# Interface substitutions in a minibinder against YtxJ

Target, the bacillithiol system redox-active protein YtxJ from Flavobacteriia: MGFLNTIFGKNQDKLANIPWKPLRNIHQLDTIINDSNVHTHLIFKHSTRCGISSSVLRRFEKEFDTSLPVQLYFLDLLSHREISNEIEQRFGVAHQSPQVLILKGGKVEAHASHYDILAMRFS

Starting minibinder, 87 residues: QSLRSQLEEIDRIIEEILRVDDPEMAEALANDPGFRSGLNFLRRFARTEEEEREARQNLIDILREYAERANPEIRALILRMIRILQQ

The two are predicted to dock like this:
């Protein structure tokens, strides 16, 4: 009993829920841009049709330090491709899946796509 | 055969593909960002056998899609890369 709880506890900590906010409305981008002047914002673009996207998301969720003061937004590309197109238009960052964008001071400070997301540093 | 040796062999096969008389397909595969980033992940960031197996399978899936569209010469080269990744 205690041994199994210890193993599951460690796995539960590594799989702790990331506080994702859904990005489902194009007007949320205006809020995200404005609020990035106060807090760092991260947008994670994900597609369940992409094996790399699923693999990257799993490792990202295991490794992301939720104590960081970062507002985390999740964009489902199957449901909201139009929001990804708007991000491309506003920031000049070509749509990719998966893709992470870091917003600070109303601008994209960094972005990475595919497996390169896992090489990003967030401090 | 070590992962490093396998990836070096894949690099050699990519160079063979670039010499085939179908430059559009050859360049599309060689510069596919999922494929390139996956190879780099295997070289530099995979930390567990599970991550390595997942990355190998994701690369195989990309290669299979290219093989479906490739002429027989390029397809044969792609199949060689797949066999390496399956080891």

In the starting complex, binder helix 3 lay against target H114, Y115 and L118. The following loop reached target R59, E63 and A119, and helix 4 ran along target G51, I52, S55, R58 and R59. No experiment underlies these structures or binding outcomes; all are predictions. Residues belong to the binder unless identified as the target's.

## Helix 3, the loop and helix 4

Round 1 introduced P33Y, F45Y and R47K into the starting design, the initial running best. P33 had rested on target H114, F45 had touched target A119 and made a backbone hydrogen bond to target R59, and R47 had formed a salt bridge with target E63. Carrying these substitutions, the binder was predicted to attach far less firmly. No reliable pose emerged to explain why.

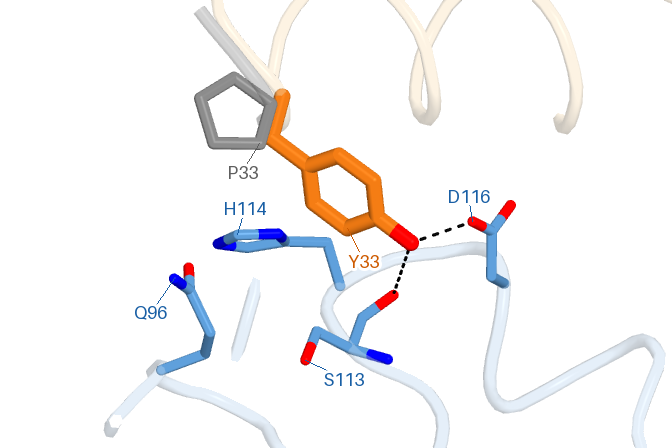
P33Y near target Q96, S113, H114 and D116, with the old side chain gray, the new one orange and target residues blue. Only one of the repeated predictions is pictured each time, with dashes for its possible hydrogen bonds; the text follows the consensus of the predictions, so the two can differ.

Round 2 combined P33T, G34W and E51Y. P33 had contacted target H114, G34 had grazed target I52 and H114, and E51 had formed a salt bridge with target R59. By the model's reckoning, this was a much weaker binder than the running best. Its placement was uncertain; crowding by tryptophan and the lost charge pair were both plausible causes.

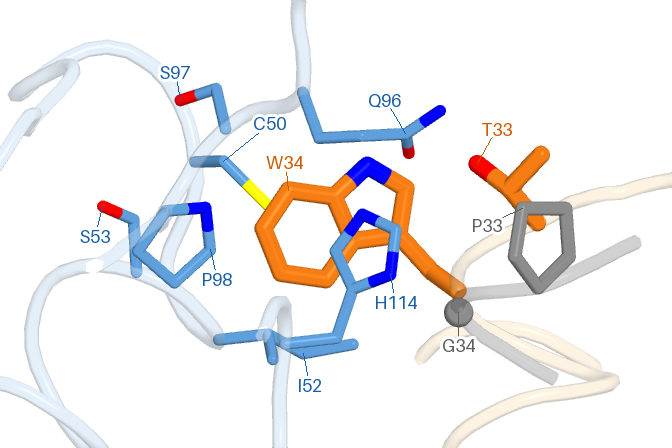
G34W and P33T near target I52, Q96 and H114.

Round 3 paired F45I with E54F. F45 had lain against target A119, while E54 had hydrogen-bonded to target S55 and paired with target R58. Per the model, the pair probably impaired recognition severely. No dependable pose resulted, but phenylalanine could supply neither of the glutamate's polar interactions.

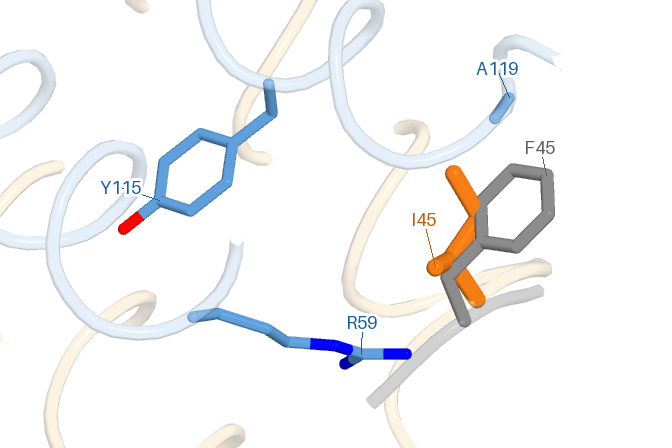
F45I overlaid on the earlier pose, with target R59, Y115 and A119.

Round 4 tested G34A, E51Q and I62T. G34 and I62 had both brushed target I52, and E51 had paired with target R59. From what the model indicated, the set likely diminished binding greatly. The binder could not be placed reliably, possibly in part because neutral glutamine cannot sustain a salt bridge.

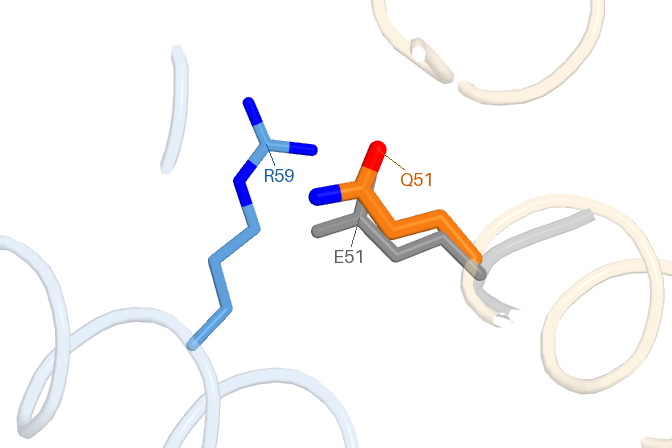
E51Q overlaid on the earlier pose, with target R59.

Round 5 made S37R, F41W and F45I. S37 had hydrogen-bonded to the backbone of target Y115, F41 had covered target Y115 and L118, and F45 had met target A119. The prediction marked the variant as probably a worse binder. It adopted a different pose, with R37 pairing with target E61, W41 against target P19, W20 and K21, and I45 against target N17, I18 and P19. The larger side chains at 37 and 41 may not have fitted around target Y115.

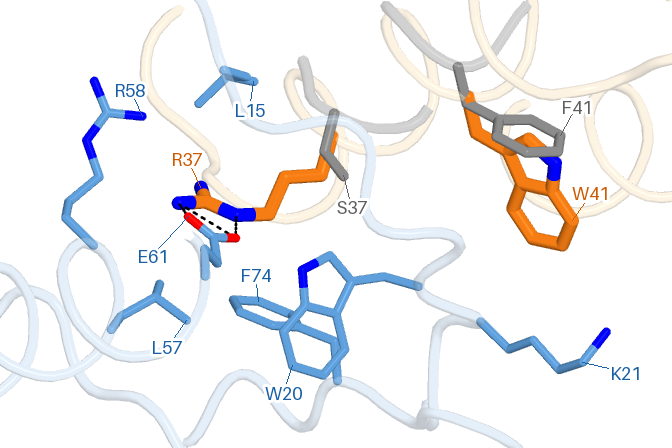
S37R and F41W, with the old binder laid onto the new pose, near target W20, K21, E61 and F74.

Round 6 brought together F41H, F45L and E54A. The phenylalanines had covered target Y115, L118 and A119 between them, and E54 had engaged target S55 and R58. With these substitutions, the binder was expected to hold far less firmly. No clear pose was found; reduced hydrophobic cover and a missing carboxylate could each have contributed.

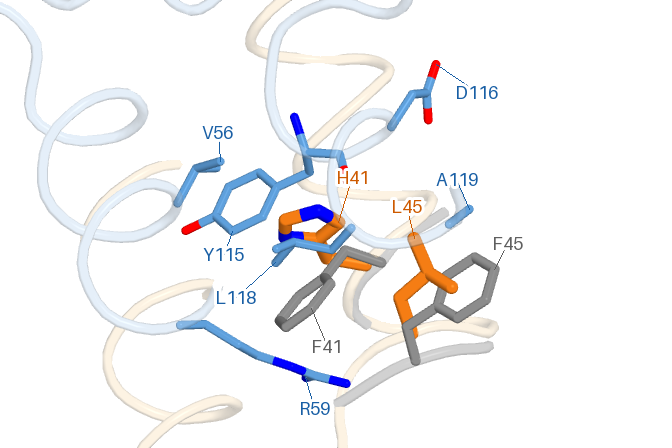
F45L and F41H overlaid on the earlier pose, with target R59, Y115, L118 and A119.

Round 7 tested F45A and E54R, replacing the ring on target A119 and the acid beside target R58. The model rated this variant far weaker than the running best. Its geometry was unresolved, although arginine would presumably repel target R58, and alanine would offer little packing.

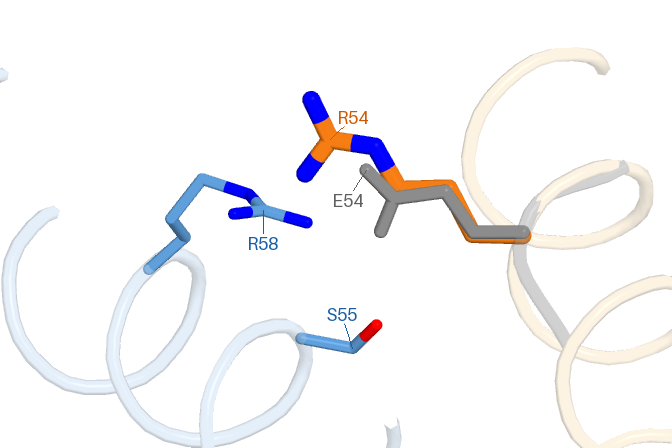
E54R overlaid on the earlier pose, with target S55 and R58.

Round 8 combined P33Y and E54K, at residues that had contacted target H114 and target S55 and R58, respectively. Per the model, recognition probably suffered greatly. No trustworthy pose emerged. Charge reversal beside target R58 was again a candidate cause, though the tyrosine could not be excluded.

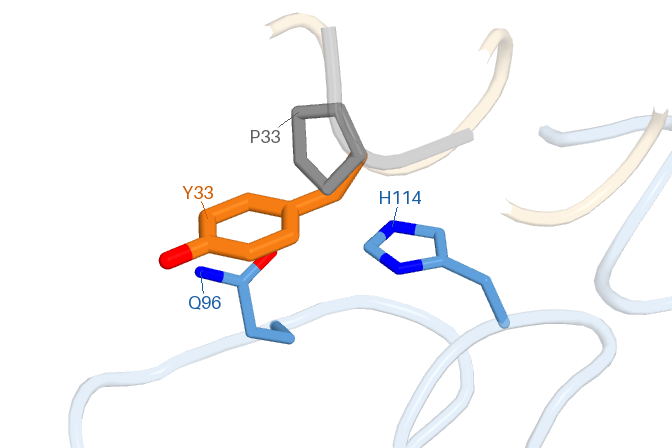
P33Y overlaid on the earlier pose, with target Q96 and H114.

## The charges around target R59

Round 9 introduced R47E and I62Y. R47 had paired with target E63 while lying against the like-charged target R59, and I62 had skimmed target I52. The model suggested that binding was likely diminished. E47 now formed a salt bridge with target R59 but sat near target E63, and Y62 packed against target I52. The reversal apparently exchanged one repulsion for another, although its effect could not be separated from that of I62Y.

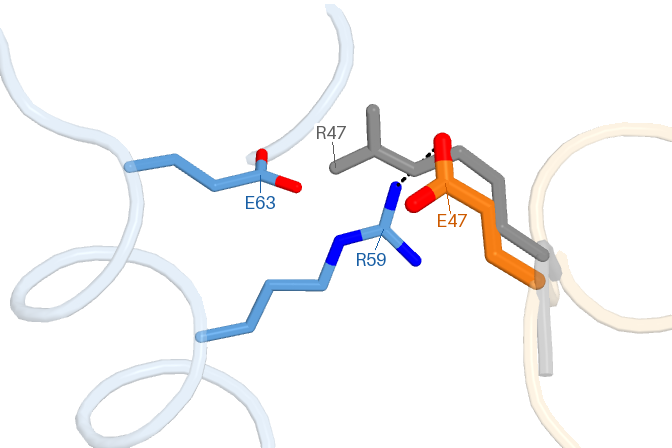
R47E with target R59 and E63.

Round 10 paired R47K with E51Q, at residues that had both leaned on target R59. The variant was assessed computationally as probably a much worse binder, and it lacked a credible pose. Lysine preserved the charge at 47, so loss of the E51 salt bridge was the more natural suspect, consistent with rounds 2 and 4.

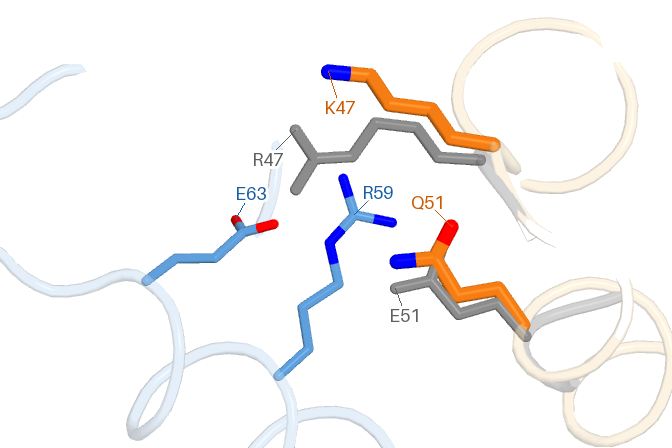
E51Q and R47K overlaid on the earlier pose, with target R59 and E63.

## The surface from target H114 to A119 and its neighbours

Round 11 made G34A and L79D, still on the starting design. G34 had only grazed target I52 and H114, and L79, in helix 5, had no persistent target contact. Carrying both, the binder was predicted to attach far more firmly, and it became the running best. A34 packed against target H114, while D79 made no lasting contact. The added methyl may have filled a small gap and steadied helix 3, but this round did not isolate it, and it had not rescued the round 4 combination.

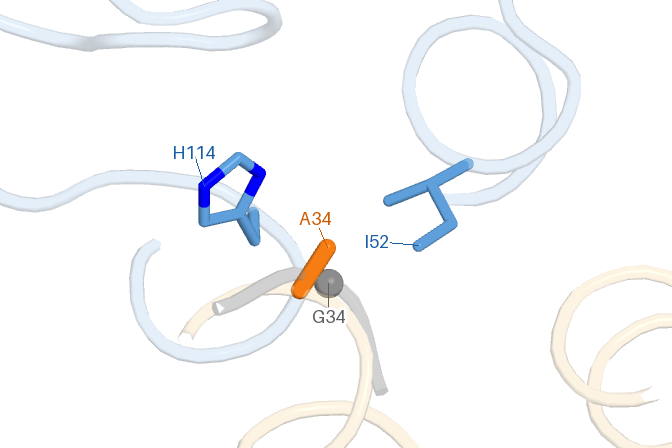
G34A with target I52 and H114.

Round 12 added F45V and E54K to that design. F45 had contacted target R59 and A119, and E54 target S55 and R58. By the model's reckoning, the variant bound much more weakly than the running best. It had no reliable pose, like every earlier variant lacking E54, which suggested a need for that acid.

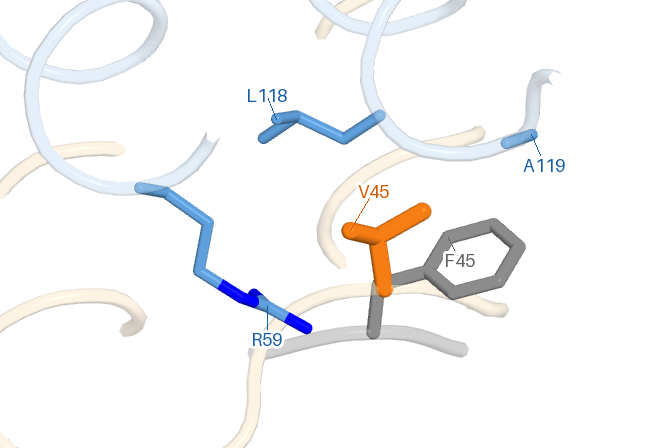
F45V with target R59, L118 and A119.

Round 13 tested P33T, G38L and N58L. P33 and G38 had lightly touched target H114 and Y115, respectively. N58 had packed against target G51 and I52 and hydrogen-bonded to target S55, Y115 and the G51 backbone. Per the model, the set probably impaired recognition severely. No pose was convincing; leucine could not reproduce the asparagine's hydrogen bonds and, at 38, may have crowded target Y115.

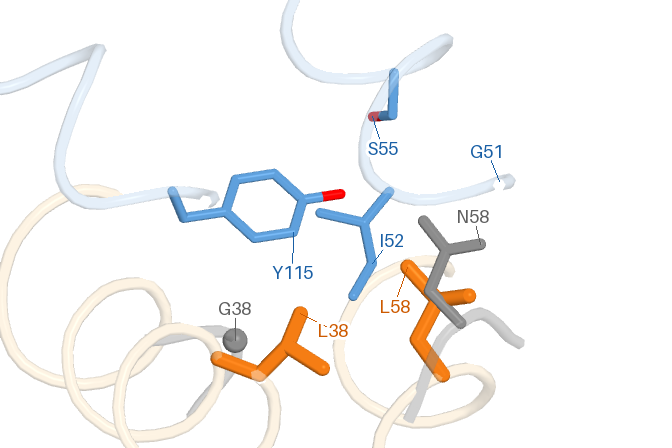
N58L and G38L with target G51, I52, S55 and Y115.

Round 14 combined S37T and F45L. S37 had bonded to the target Y115 backbone, and F45 had touched target R59 and A119. From the model's account, the pair likely reduced binding. Both hydrogen bonds survived, T37 additionally touched target D116, and L45 packed against target L118 instead of A119. These contacts did not readily explain the decline.

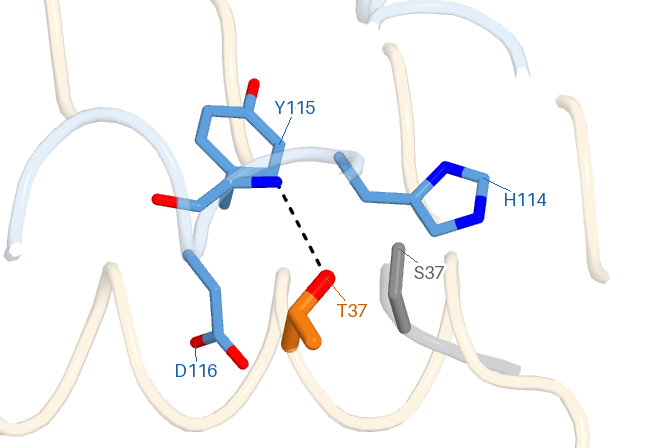
S37T with target H114, Y115 and D116.

Round 15 introduced P33E, A34G and E65N. P33 had brushed target H114, A34 had packed against it, and E65 had no regular partner on the target. The computed verdict was that this was probably a worse binder. E33 only skimmed target Q96 and H114, G34 grazed target I52 and H114, and N65 remained unengaged. Loss of the alanine's packing was a plausible cause.

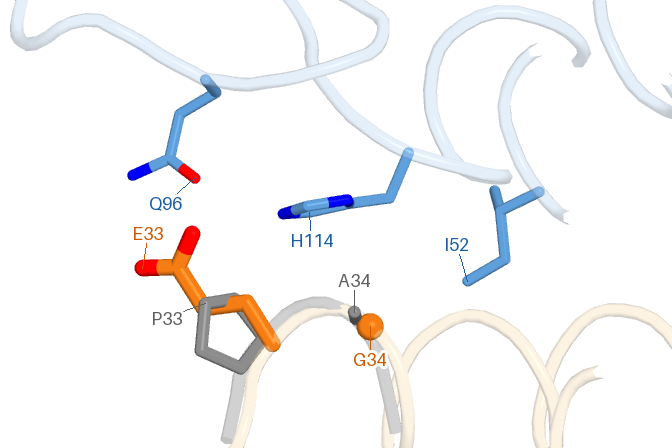
A34G and P33E with target I52, Q96 and H114.

## The loop and adjoining helix 3

Round 16 made R44Y, F45I and A46M. R44 had no stable target contact, F45 had touched target A119 and bonded through its backbone to target R59, and A46 had grazed that arginine. With these substitutions, the binder was expected to attach more firmly, and it became the running best. I45 packed against target L118 and A119, M46 took over the backbone hydrogen bond, and Y44 made no steady contact. A55 also met target Y115, while R47 left target R59 and E63. The loop may have resettled, improving packing and relieving repulsion at the cost of a salt bridge. F45I had also appeared in the poorer variants of rounds 3 and 5, so any benefit seemed to depend on the accompanying substitutions.

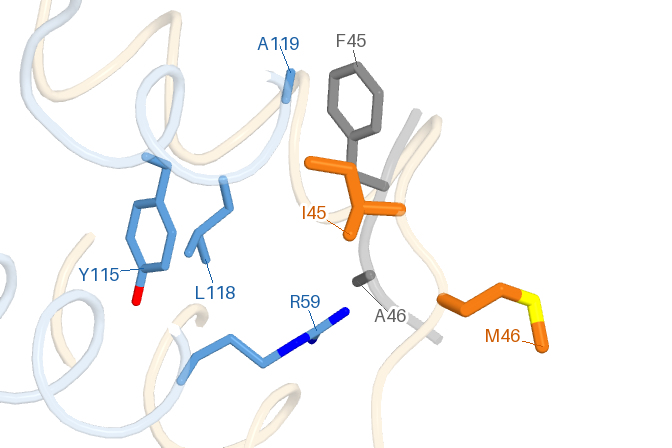
F45I and A46M with target R59, Y115, L118 and A119.

Round 17 applied A34G and M46A to that design. A34 had rested on target H114, and the M46 backbone had bonded to target R59. The model judged this variant a far weaker binder than the running best. Both positions kept only glancing contacts, although P33 now packed against target H114. I45 took up the backbone bond but left target L118 and A119, A55 lost target Y115, and R47 again approached target R59. This suggested that M46 had supported the rearranged loop, though either reversion could have contributed to the decline.

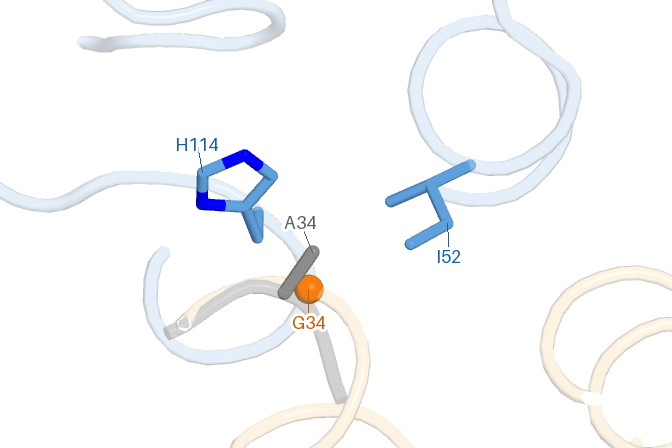
A34G with target I52 and H114.

## The interface as a whole

The best design came from round 16. It carried G34A, R44Y, F45I, A46M and L79D, had a confidently modelled interface, and was predicted to bind far better than the start.

Final sequence: QSLRSQLEEIDRIIEEILRVDDPEMAEALANDPAFRSGLNFLRYIMRTEEEEREARQNLIDILREYAERANPEIRALIDRMIRILQQ

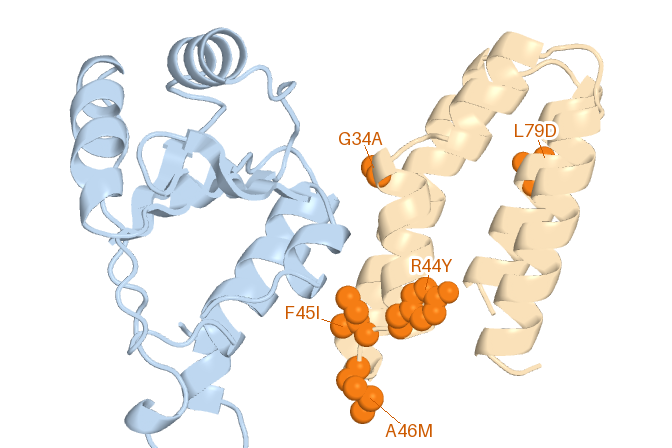
The final complex, with the target pale blue, the binder pale orange and side chains differing from the start as orange spheres.

The predictions favored compact residues beside target H114 and Y115: alanine at 34 and 55, and a hydrogen-bonding serine at 37. They also favored hydrophobic cover of target Y115, L118 and A119 by F41 and I45, alongside methionine at 46 with its backbone bonded to target R59. On helix 4, they favored acids at 51 and 54 facing target R59 and R58, and asparagine at 58 linking target S55 and Y115.

Because substitutions were always combined, these individual preferences remained inferences. On that basis, the changes to avoid were removing either acid, placing a positive charge at 54, making 58 hydrophobic, returning 34 to glycine, and introducing bulky side chains at 33, 34, 37 or 38.